# Tuning a nanobody against a Corynebacterium YlxR family protein

The starting design was a 122-residue nanobody that sat against a YlxR family protein from Corynebacterium, gripping it mainly with CDR3, its third binding loop. All structures and binding outcomes here were computed, not measured.

Target: MTQSNAAHTPQRMCIASRRLFPASELLRVVVDPADASRIIADPAAVLPGRGAWIQPSLAHYELACKRRSFARALRVSASVDTQPVRTYIASLGEPNGSPHSQCEQRDDTEGRFEH

Starting nanobody: DVQLVESGGGLVQPGGSLRLSCAASGRTSSILPMGWFRQAPGKEREFIGAISLVDGGTYYALSEKGRFTISRDNSKNTLYLQMNSLRPEDTAVYYCAAVRWDRSEGRWVDYWGQGTLVTVSS

Computed backbone of the complex, before any changes:
């Protein structure tokens, strides 16, 4: 279900910018239910567990890495692998972020469907 | 834009099997996250499972352990739901869904098929 009705759309804080947006403008990320050492993208917001929300751009990804926002928001070790999120965000379009700013490298992403 | 068409529903006896298909067409040049939902009469829509199109992995709702399998034909924009050991409580309209990131609007866009009815009854 897309949150196109602003009066009924939940607001979420982007962990990178610390600004509020409708959830439909953000990417949910979670600890991978199958591998606690990494986080994955949850664009459909259907995966279980604690979630964090981020504007889906490489610039915001890099800022979140610099500020250690993923680990803090998801209550996990700073050594957590965030590369699956970077890979997913890059697949959405051409980013203008730094090509060298990476937290870690993994290539594993879940799909998105309503919720 | 993106259009999803489900097929393969029908009447089946308890214990039987069905394979549902979801054909995606239109703006499908990029691989989209896709999954299956169902809605029984008088109930809220229920998530069944999804397939990750980056690595091909699948995720299922905890309640459907072992009876349903999601797959995708790599050469076609077609998602499948194999349902085995069907029970009367599986009677529902089954929906395929997909999401796309709209860069110009800065938001997710959800797409839904029209649904295909599955009736499990003796």
């Amino acid at each position: 279900m897309t949150q196109s009705n602003a009066a009924h759309t939940p607001q979420r804080m982007c962990i990178a910018s610390r600004r509020l947006f409708p959830a439909s403008e953000l990417l949910r990320v979670v600890v991978d239910p199958a591998d606690a050492s990494r986080i994955i993208a949850d664009p459909a917001a259907v995966l279980p567990g604690r979630g964090a929300w981020i504007q889906p751009s490489l610039a915001h990804y890099e800022l979140a890495c610099k500020r250690r926002s993923f680990a803090r928001a998801l209550r996990v070790s700073a050594s957590v692998d965030t590369q699956p999120v970077r890979t997913y965000i890059a697949s959405l379009g051409e980013p203008n972020g730094s090509p060298h700013s990476q937290c870690e490298q993994r290539d594993d992403t879940e799909g998105r469907f309503e919720h | 834009d993106v259009q999803l068409v489900e097929s393969g529903g029908g009447l089946v006896q308890p214990g039987g099997s069905l394979r549902l298909s979801c054909a995606a067409s239109g703006r499908t040049s990029s691989i989209l996250p896709m999954g299956w939902f169902r809605q029984a009469p008088g109930k809220e829509r229920e998530f069944i499972g999804a397939i990750s199109l980056v690595d091909g992995g699948t995720y299922y709702a905890l309640s459907e352990k072992g009876r349903f399998t999601i797959s995708r034909d790599n050469s076609k924009n077609t998602l499948y739901l194999q349902m085995n050991s069907l029970r009367p409580e599986d009677t529902a309209v089954y929906y395929c869904a997909a999401v796309r990131w709209d860069r110009s609007e800065g938001r997710w866009v959800d797409y839904w098929g029209q649904g295909t009815l599955v009736t499990v009854s003796s």

With residues numbered sequentially along each chain, the centerpiece was the binder's Trp108. It nestled among the target's Ser24, Leu27, Pro43, Tyr88 and Leu92 and hydrogen-bonded to the backbone of Ser24 and Leu26. Nearby, binder Trp101 lay against target Glu25, Pro56 and Leu92. Outside CDR3, binder Pro33 met target Pro43, binder Phe47 met target Val46, and binder Tyr59 covered target Leu47 and Pro48.

Each variant was built from the best design so far, the incumbent, and compared with it.

## Glutamate 105 to leucine

Changing glutamate 105 to leucine in CDR3 made no appreciable difference in silico, and the starting design stayed. Neither side chain held a steady contact with the target, although binder Arg107 picked up one with target Glu25.

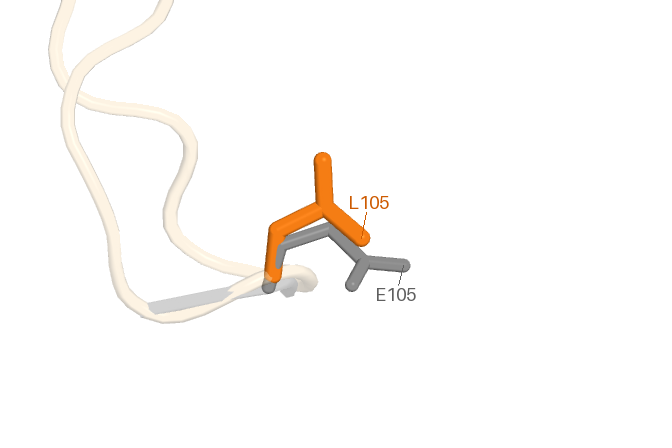
Glutamate 105 to leucine, with the old side chain gray and the new one orange; target residues, otherwise blue, are too distant to appear. Dashes in these pictures mark polar contacts in a single prediction; a bond that most other predictions lack is treated as absent in the text.

## Aspartate 110 to phenylalanine

The calculation favored aspartate 110 to phenylalanine in CDR3, making this variant the incumbent. Aspartate had touched target Met1, whereas phenylalanine rested on target Ala44. The pose shifted, and binder Tyr59 reached target Asp32. Alanine's methyl group plausibly suits a nonpolar ring better than a charged carboxylate.

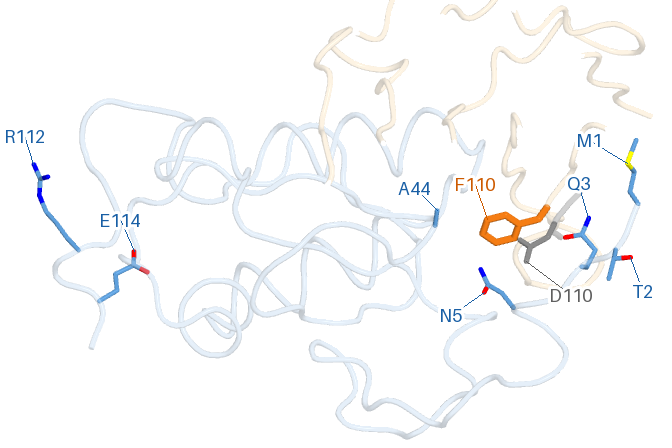
Aspartate 110 to phenylalanine, with target residues including Met1 and Ala44.

## Leucine 32 to asparagine

With leucine 32 to asparagine in CDR1, the modelled interface improved, and the substitution was kept. Leucine had lacked a steady partner, while asparagine lay against target Tyr88 and formed a backbone hydrogen bond with it. That gain apparently outweighed the loss of binder Asp55's salt bridge to target Arg38 and of binder Tyr59's contacts with target Asp32 and Pro33.

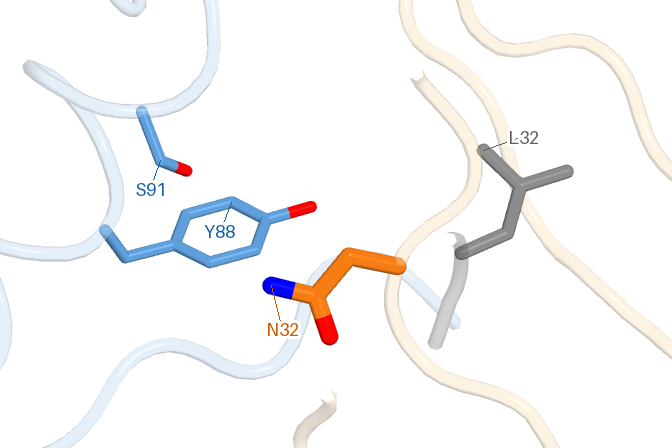
Leucine 32 to asparagine, beside target Tyr88 and Ser91.

## Phenylalanine 110 to threonine

The variant carrying phenylalanine 110 to threonine underperformed in silico and was dropped. The contact with target Ala44 disappeared and nothing replaced it. Threonine is probably too small and polar to stand in for the ring.

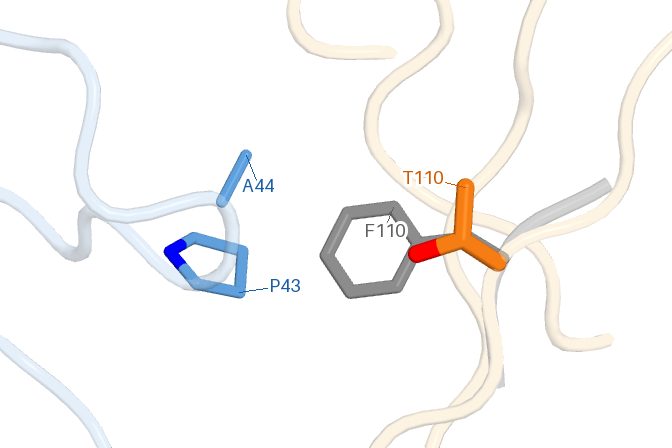
Phenylalanine 110 to threonine, near target Pro43 and Ala44.

## Arginine 103 to leucine and phenylalanine 110 to leucine

Together, arginine 103 to leucine and phenylalanine 110 to leucine left the prediction about level, so neither was kept. Position 103, in CDR3, traded target Pro95 for Gly93, and position 110 lost its hold on target Ala44. Threonine had lost that contact too, so hydrophobic character may matter more than the contact itself, though the change at 103 could have masked a cost.

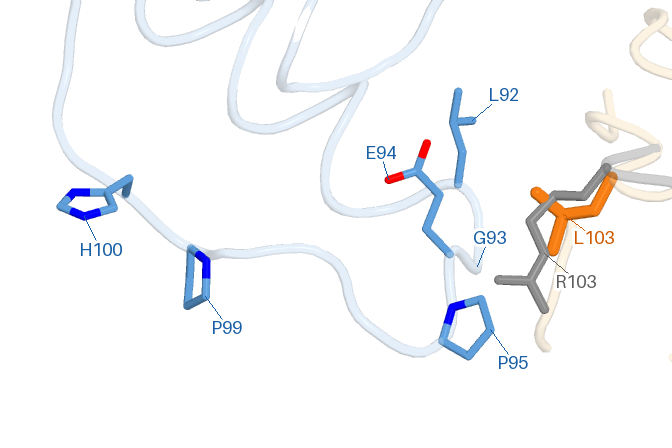
Arginine 103 to leucine, with target residues including Gly93 and Pro95.

## Asparagine 32 to valine

Asparagine 32 to valine was expected to hurt badly and was rejected. Valine gave up both the packing and the hydrogen bond with target Tyr88, and binder Trp108 no longer leaned on target Leu26. New contacts elsewhere, including binder Ile31 with target Ser91 and binder Val54 with target Tyr88, did not compensate. Valine branches close to the backbone, which may disturb how this loop sits.

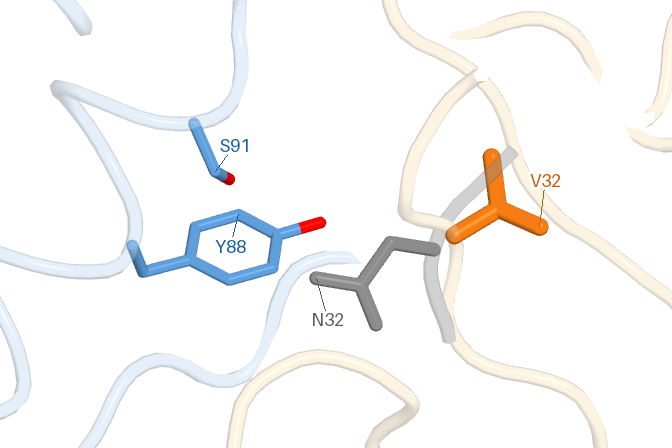
Asparagine 32 to valine, beside target Tyr88 and Ser91.

## Aspartate 102 to serine

The calculation was indifferent to aspartate 102 to serine, and the incumbent stood. This CDR3 position had no steady target partner before or after, so its charge seems to have mattered little.

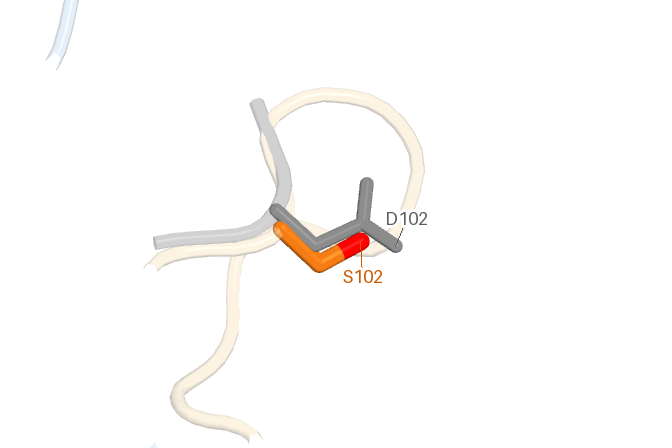
Aspartate 102 to serine, with no target residue close enough to draw.

## Tryptophan 108 to tyrosine

The modelled interface deteriorated on changing tryptophan 108 to tyrosine, so tryptophan stayed. Tyrosine preserved the backbone pairing with target Ser24 and added a hydrogen bond to target Tyr88. However, it lost the packing against target Ser24 and Leu92 and the bond to the backbone of Leu26, while binder Asn32 lost its bond to target Tyr88. The larger indole ring probably fits this site more completely.

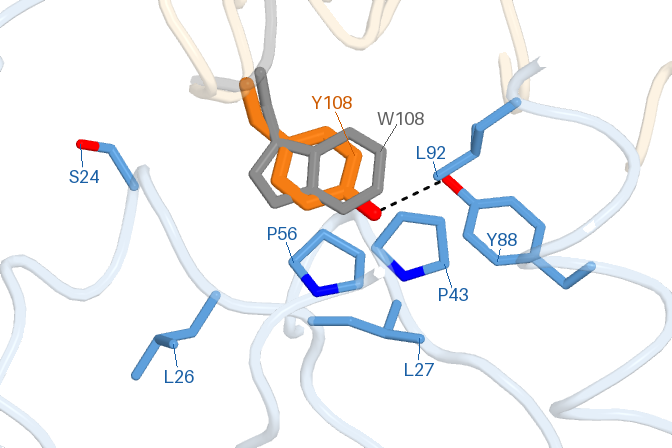
Tryptophan 108 to tyrosine, among target residues including Ser24, Leu26, Tyr88 and Leu92.

## Tryptophan 101 to methionine

Tryptophan 101 to methionine in CDR3 was disfavored by the calculation and set aside. Methionine still reached target Pro56 and Leu92 but no longer Glu25. Binder Val54 gained a contact with target Thr87, and binder Arg103 bonded to the backbone of target Pro56, yet a slim, flexible chain apparently could not replace the broad ring.

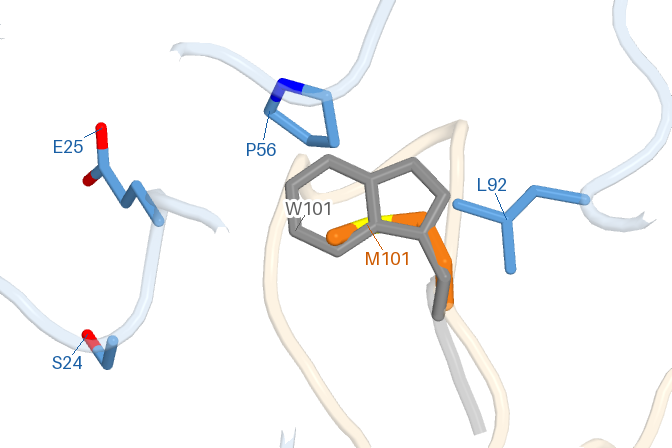
Tryptophan 101 to methionine, with target Ser24, Glu25, Pro56 and Leu92.

## Proline 33 to threonine and tyrosine 111 to aspartate

A variant combining proline 33 to threonine in CDR1 with tyrosine 111 to aspartate in CDR3 outperformed the incumbent in silico, and both substitutions were carried forward. Position 33 exchanged its contact with target Pro43 for a hydrogen bond to target Tyr88, while position 111 had no steady contact in either form.

Binder Asn32 now reached target Leu92, and binder Val54 met target Thr87 and Tyr88. In return, Asn32 lost its backbone bond to Tyr88, and binder Trp108 its packing against target Leu26. Threonine's hydroxyl is a tempting explanation, but this variant did not separate the substitutions.

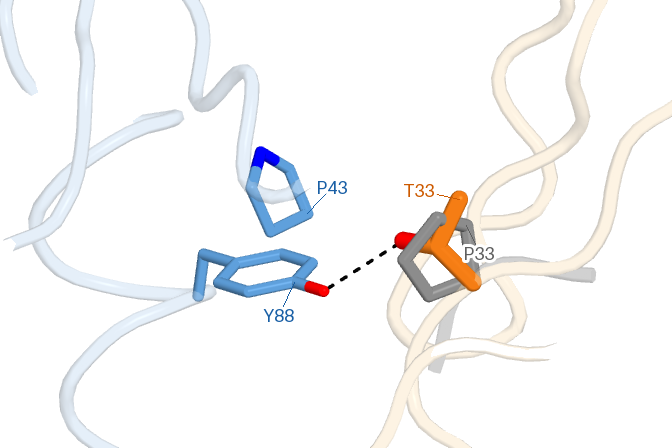
Proline 33 to threonine, with target Pro43 and Tyr88.

## Tyrosine 59 to histidine and arginine 107 to leucine

The calculation strongly disfavored tyrosine 59 to histidine paired with arginine 107 to leucine, and both were discarded. In the incumbent, Tyr59 in CDR2 had rested on target Ile40 and Leu47, and Arg107 in CDR3 on target Ser24. The variant could not be placed reliably on the target, leaving no new contacts to interpret and no way to divide the blame.

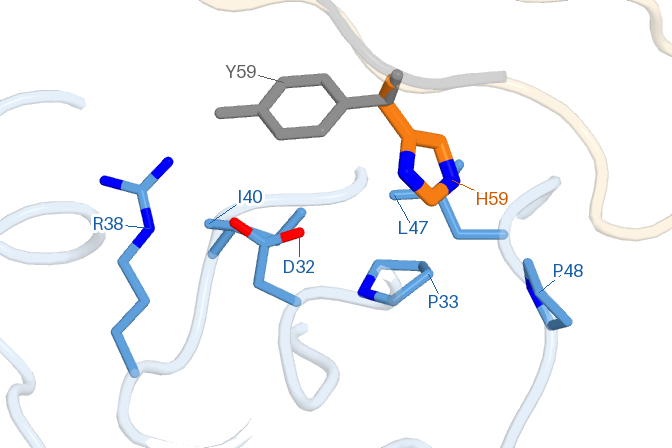
Tyrosine 59 to histidine, overlaid on the incumbent's pose, with target residues including Ile40 and Leu47.

## Threonine 33 to glutamate

After the substitution of threonine 33 to glutamate, the modelled interface deteriorated sharply, so threonine remained. Glutamate touched target Pro43 instead of bonding to target Tyr88, and binder Asn32 lost target Leu92. Placing a charge against nonpolar proline probably added to the cost of the missing bond.

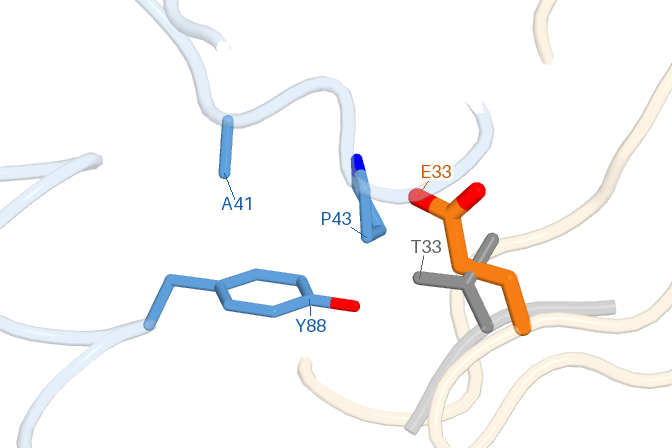
Threonine 33 to glutamate, with target Ala41, Pro43 and Tyr88.

## Phenylalanine 110 to threonine, revisited

Tried on the newer incumbent, phenylalanine 110 to threonine was again expected to hurt and was not kept. As before, the contact with target Ala44 vanished. The preference for phenylalanine had survived the changes at positions 33 and 111.

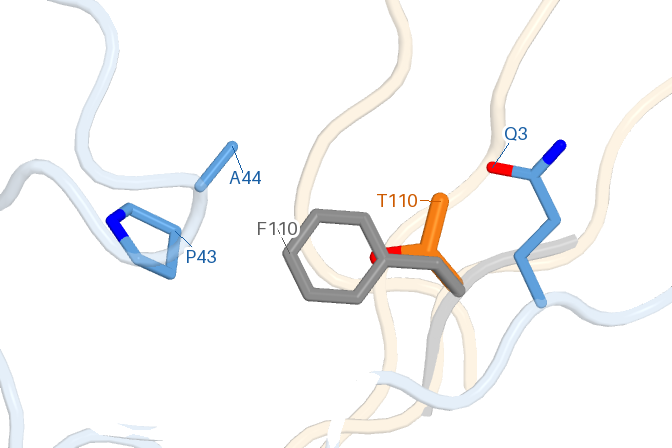
Phenylalanine 110 to threonine, with target Gln3, Pro43 and Ala44.

## Valine 54 to leucine

Valine 54 to leucine in CDR2 underperformed by a wide margin in silico, and valine stayed. Valine had fitted against Thr87, Tyr88 and Ser91 on a target helix, and leucine let go of Ser91. Binder Thr33 also lost its bond to target Tyr88, and binder Asn32 its contact with target Leu92. One extra carbon may have been enough to nudge neighboring CDR1 out of place.

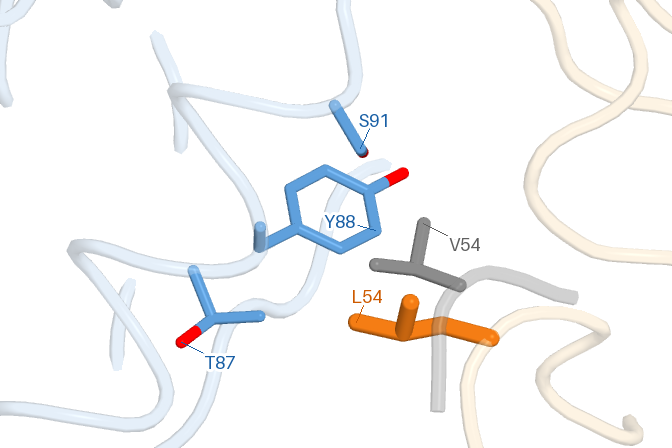
Valine 54 to leucine, with target Thr87, Tyr88 and Ser91.

## Arginine 107 to glycine

Arginine 107 to glycine was heavily disfavored by the calculation and rejected. Arginine had lain against target Ser24, whereas glycine only grazed target Arg50, with the nanobody in a different pose. Removing the side chain and freeing the backbone right beside binder Trp108 may have loosened the loop that presents this anchor.

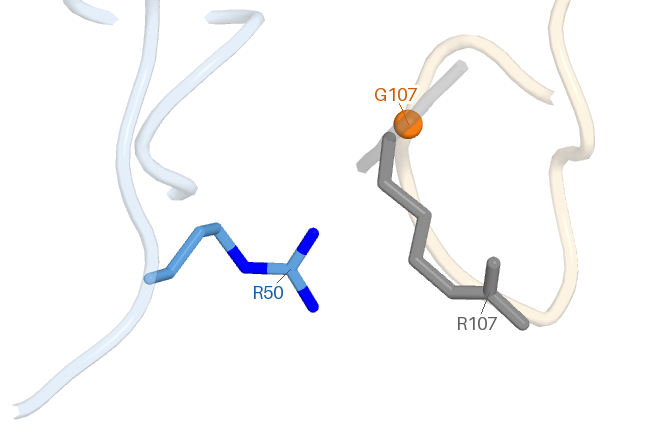
Arginine 107 to glycine, with the incumbent overlaid on the variant's pose near target Arg50.

## Threonine 33 to valine

The incumbent also held against threonine 33 to valine, which underperformed in silico. Valine touched target Pro43 and made no bond to target Tyr88. Binder Asn32 bonded to that tyrosine instead but lost target Leu92, while binder Phe47 lost target Leu47 and binder Val54 lost target Thr87. Valine is nearly threonine's shape with a methyl in place of the hydroxyl, which suggests that the hydroxyl matters.

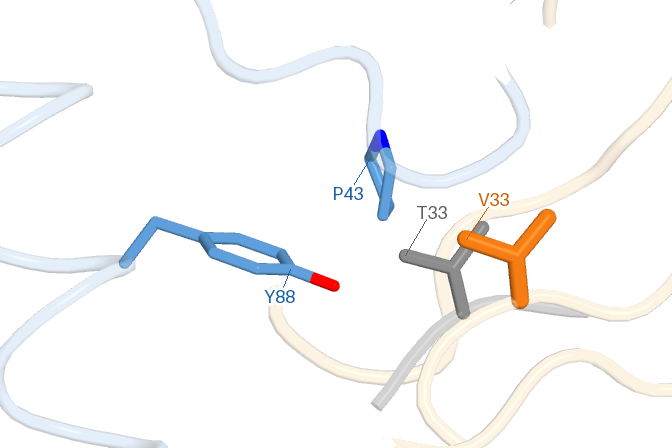
Threonine 33 to valine, with target Pro43 and Tyr88.

## Asparagine 32 to glutamine and glycine 106 to leucine

Asparagine 32 to glutamine with glycine 106 to leucine was expected neither to help nor to hurt, and the pair was not adopted. Glutamine kept the contacts with target Tyr88 and Leu92 and added a hydrogen bond to target Ser91. In CDR3, glycine had skimmed target Ser24 and Glu25, and leucine brushed only Glu25. The contacts do not explain why the extra bond brought no net gain.

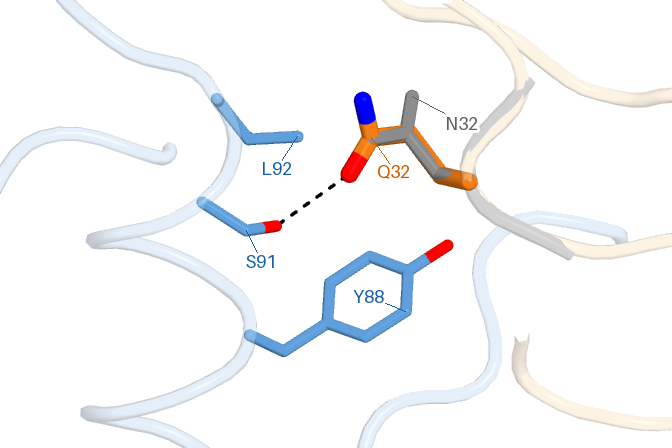
Asparagine 32 to glutamine, with target Tyr88, Ser91 and Leu92.

## Phenylalanine 110 to aspartate

Reverting phenylalanine 110 to aspartate made the modelled interface deteriorate severely, so phenylalanine was retained. Aspartate left target Ala44 and made only glancing contact with target Thr2 and Gln3. The pose shifted, and binder Val54 lost target Thr87. This fits the inference that the position suits a nonpolar side chain.

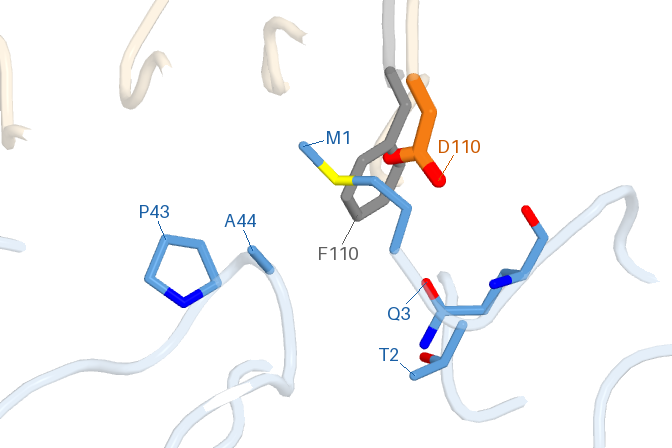
Phenylalanine 110 to aspartate, with target residues including Thr2, Gln3 and Ala44.

## The final design and what the target wants

The best design carried leucine 32 to asparagine, proline 33 to threonine, aspartate 110 to phenylalanine and tyrosine 111 to aspartate. It far outperformed the start in silico, and its interface was predicted with confidence.

Final nanobody: DVQLVESGGGLVQPGGSLRLSCAASGRTSSINTMGWFRQAPGKEREFIGAISLVDGGTYYALSEKGRFTISRDNSKNTLYLQMNSLRPEDTAVYYCAAVRWDRSEGRWVFDWGQGTLVTVSS

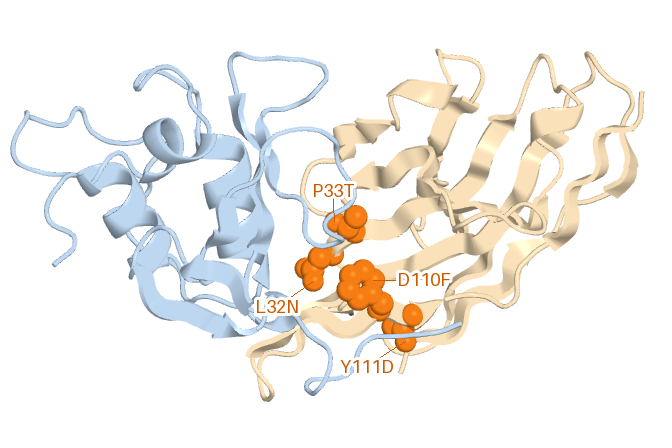
The final complex, with the target pale blue, the binder pale orange and the side chains that differ from the start as orange spheres.

The predictions favor large aromatic side chains in the binder's CDR3: Trp108 among target Leu27, Pro43, Tyr88 and Leu92, Trp101 across target Glu25, Pro56 and Leu92, and Phe110 on target Ala44. Around target Tyr88, they favor polar residues and a close fit, with an amide at binder position 32, threonine's hydroxyl at 33 and compact valine at 54. Binder Arg107 on target Ser24 also appears worth keeping. So may binder Tyr59 on target Ile40 and Leu47, though it was never changed alone.

The calculations argue against smaller replacements for either tryptophan, valine at 32, valine or glutamate at 33, leucine at 54, glycine at 107, and threonine or aspartate at 110. They were indifferent to the substitutions tried at 102 and 105, where the binder had no steady hold on the target.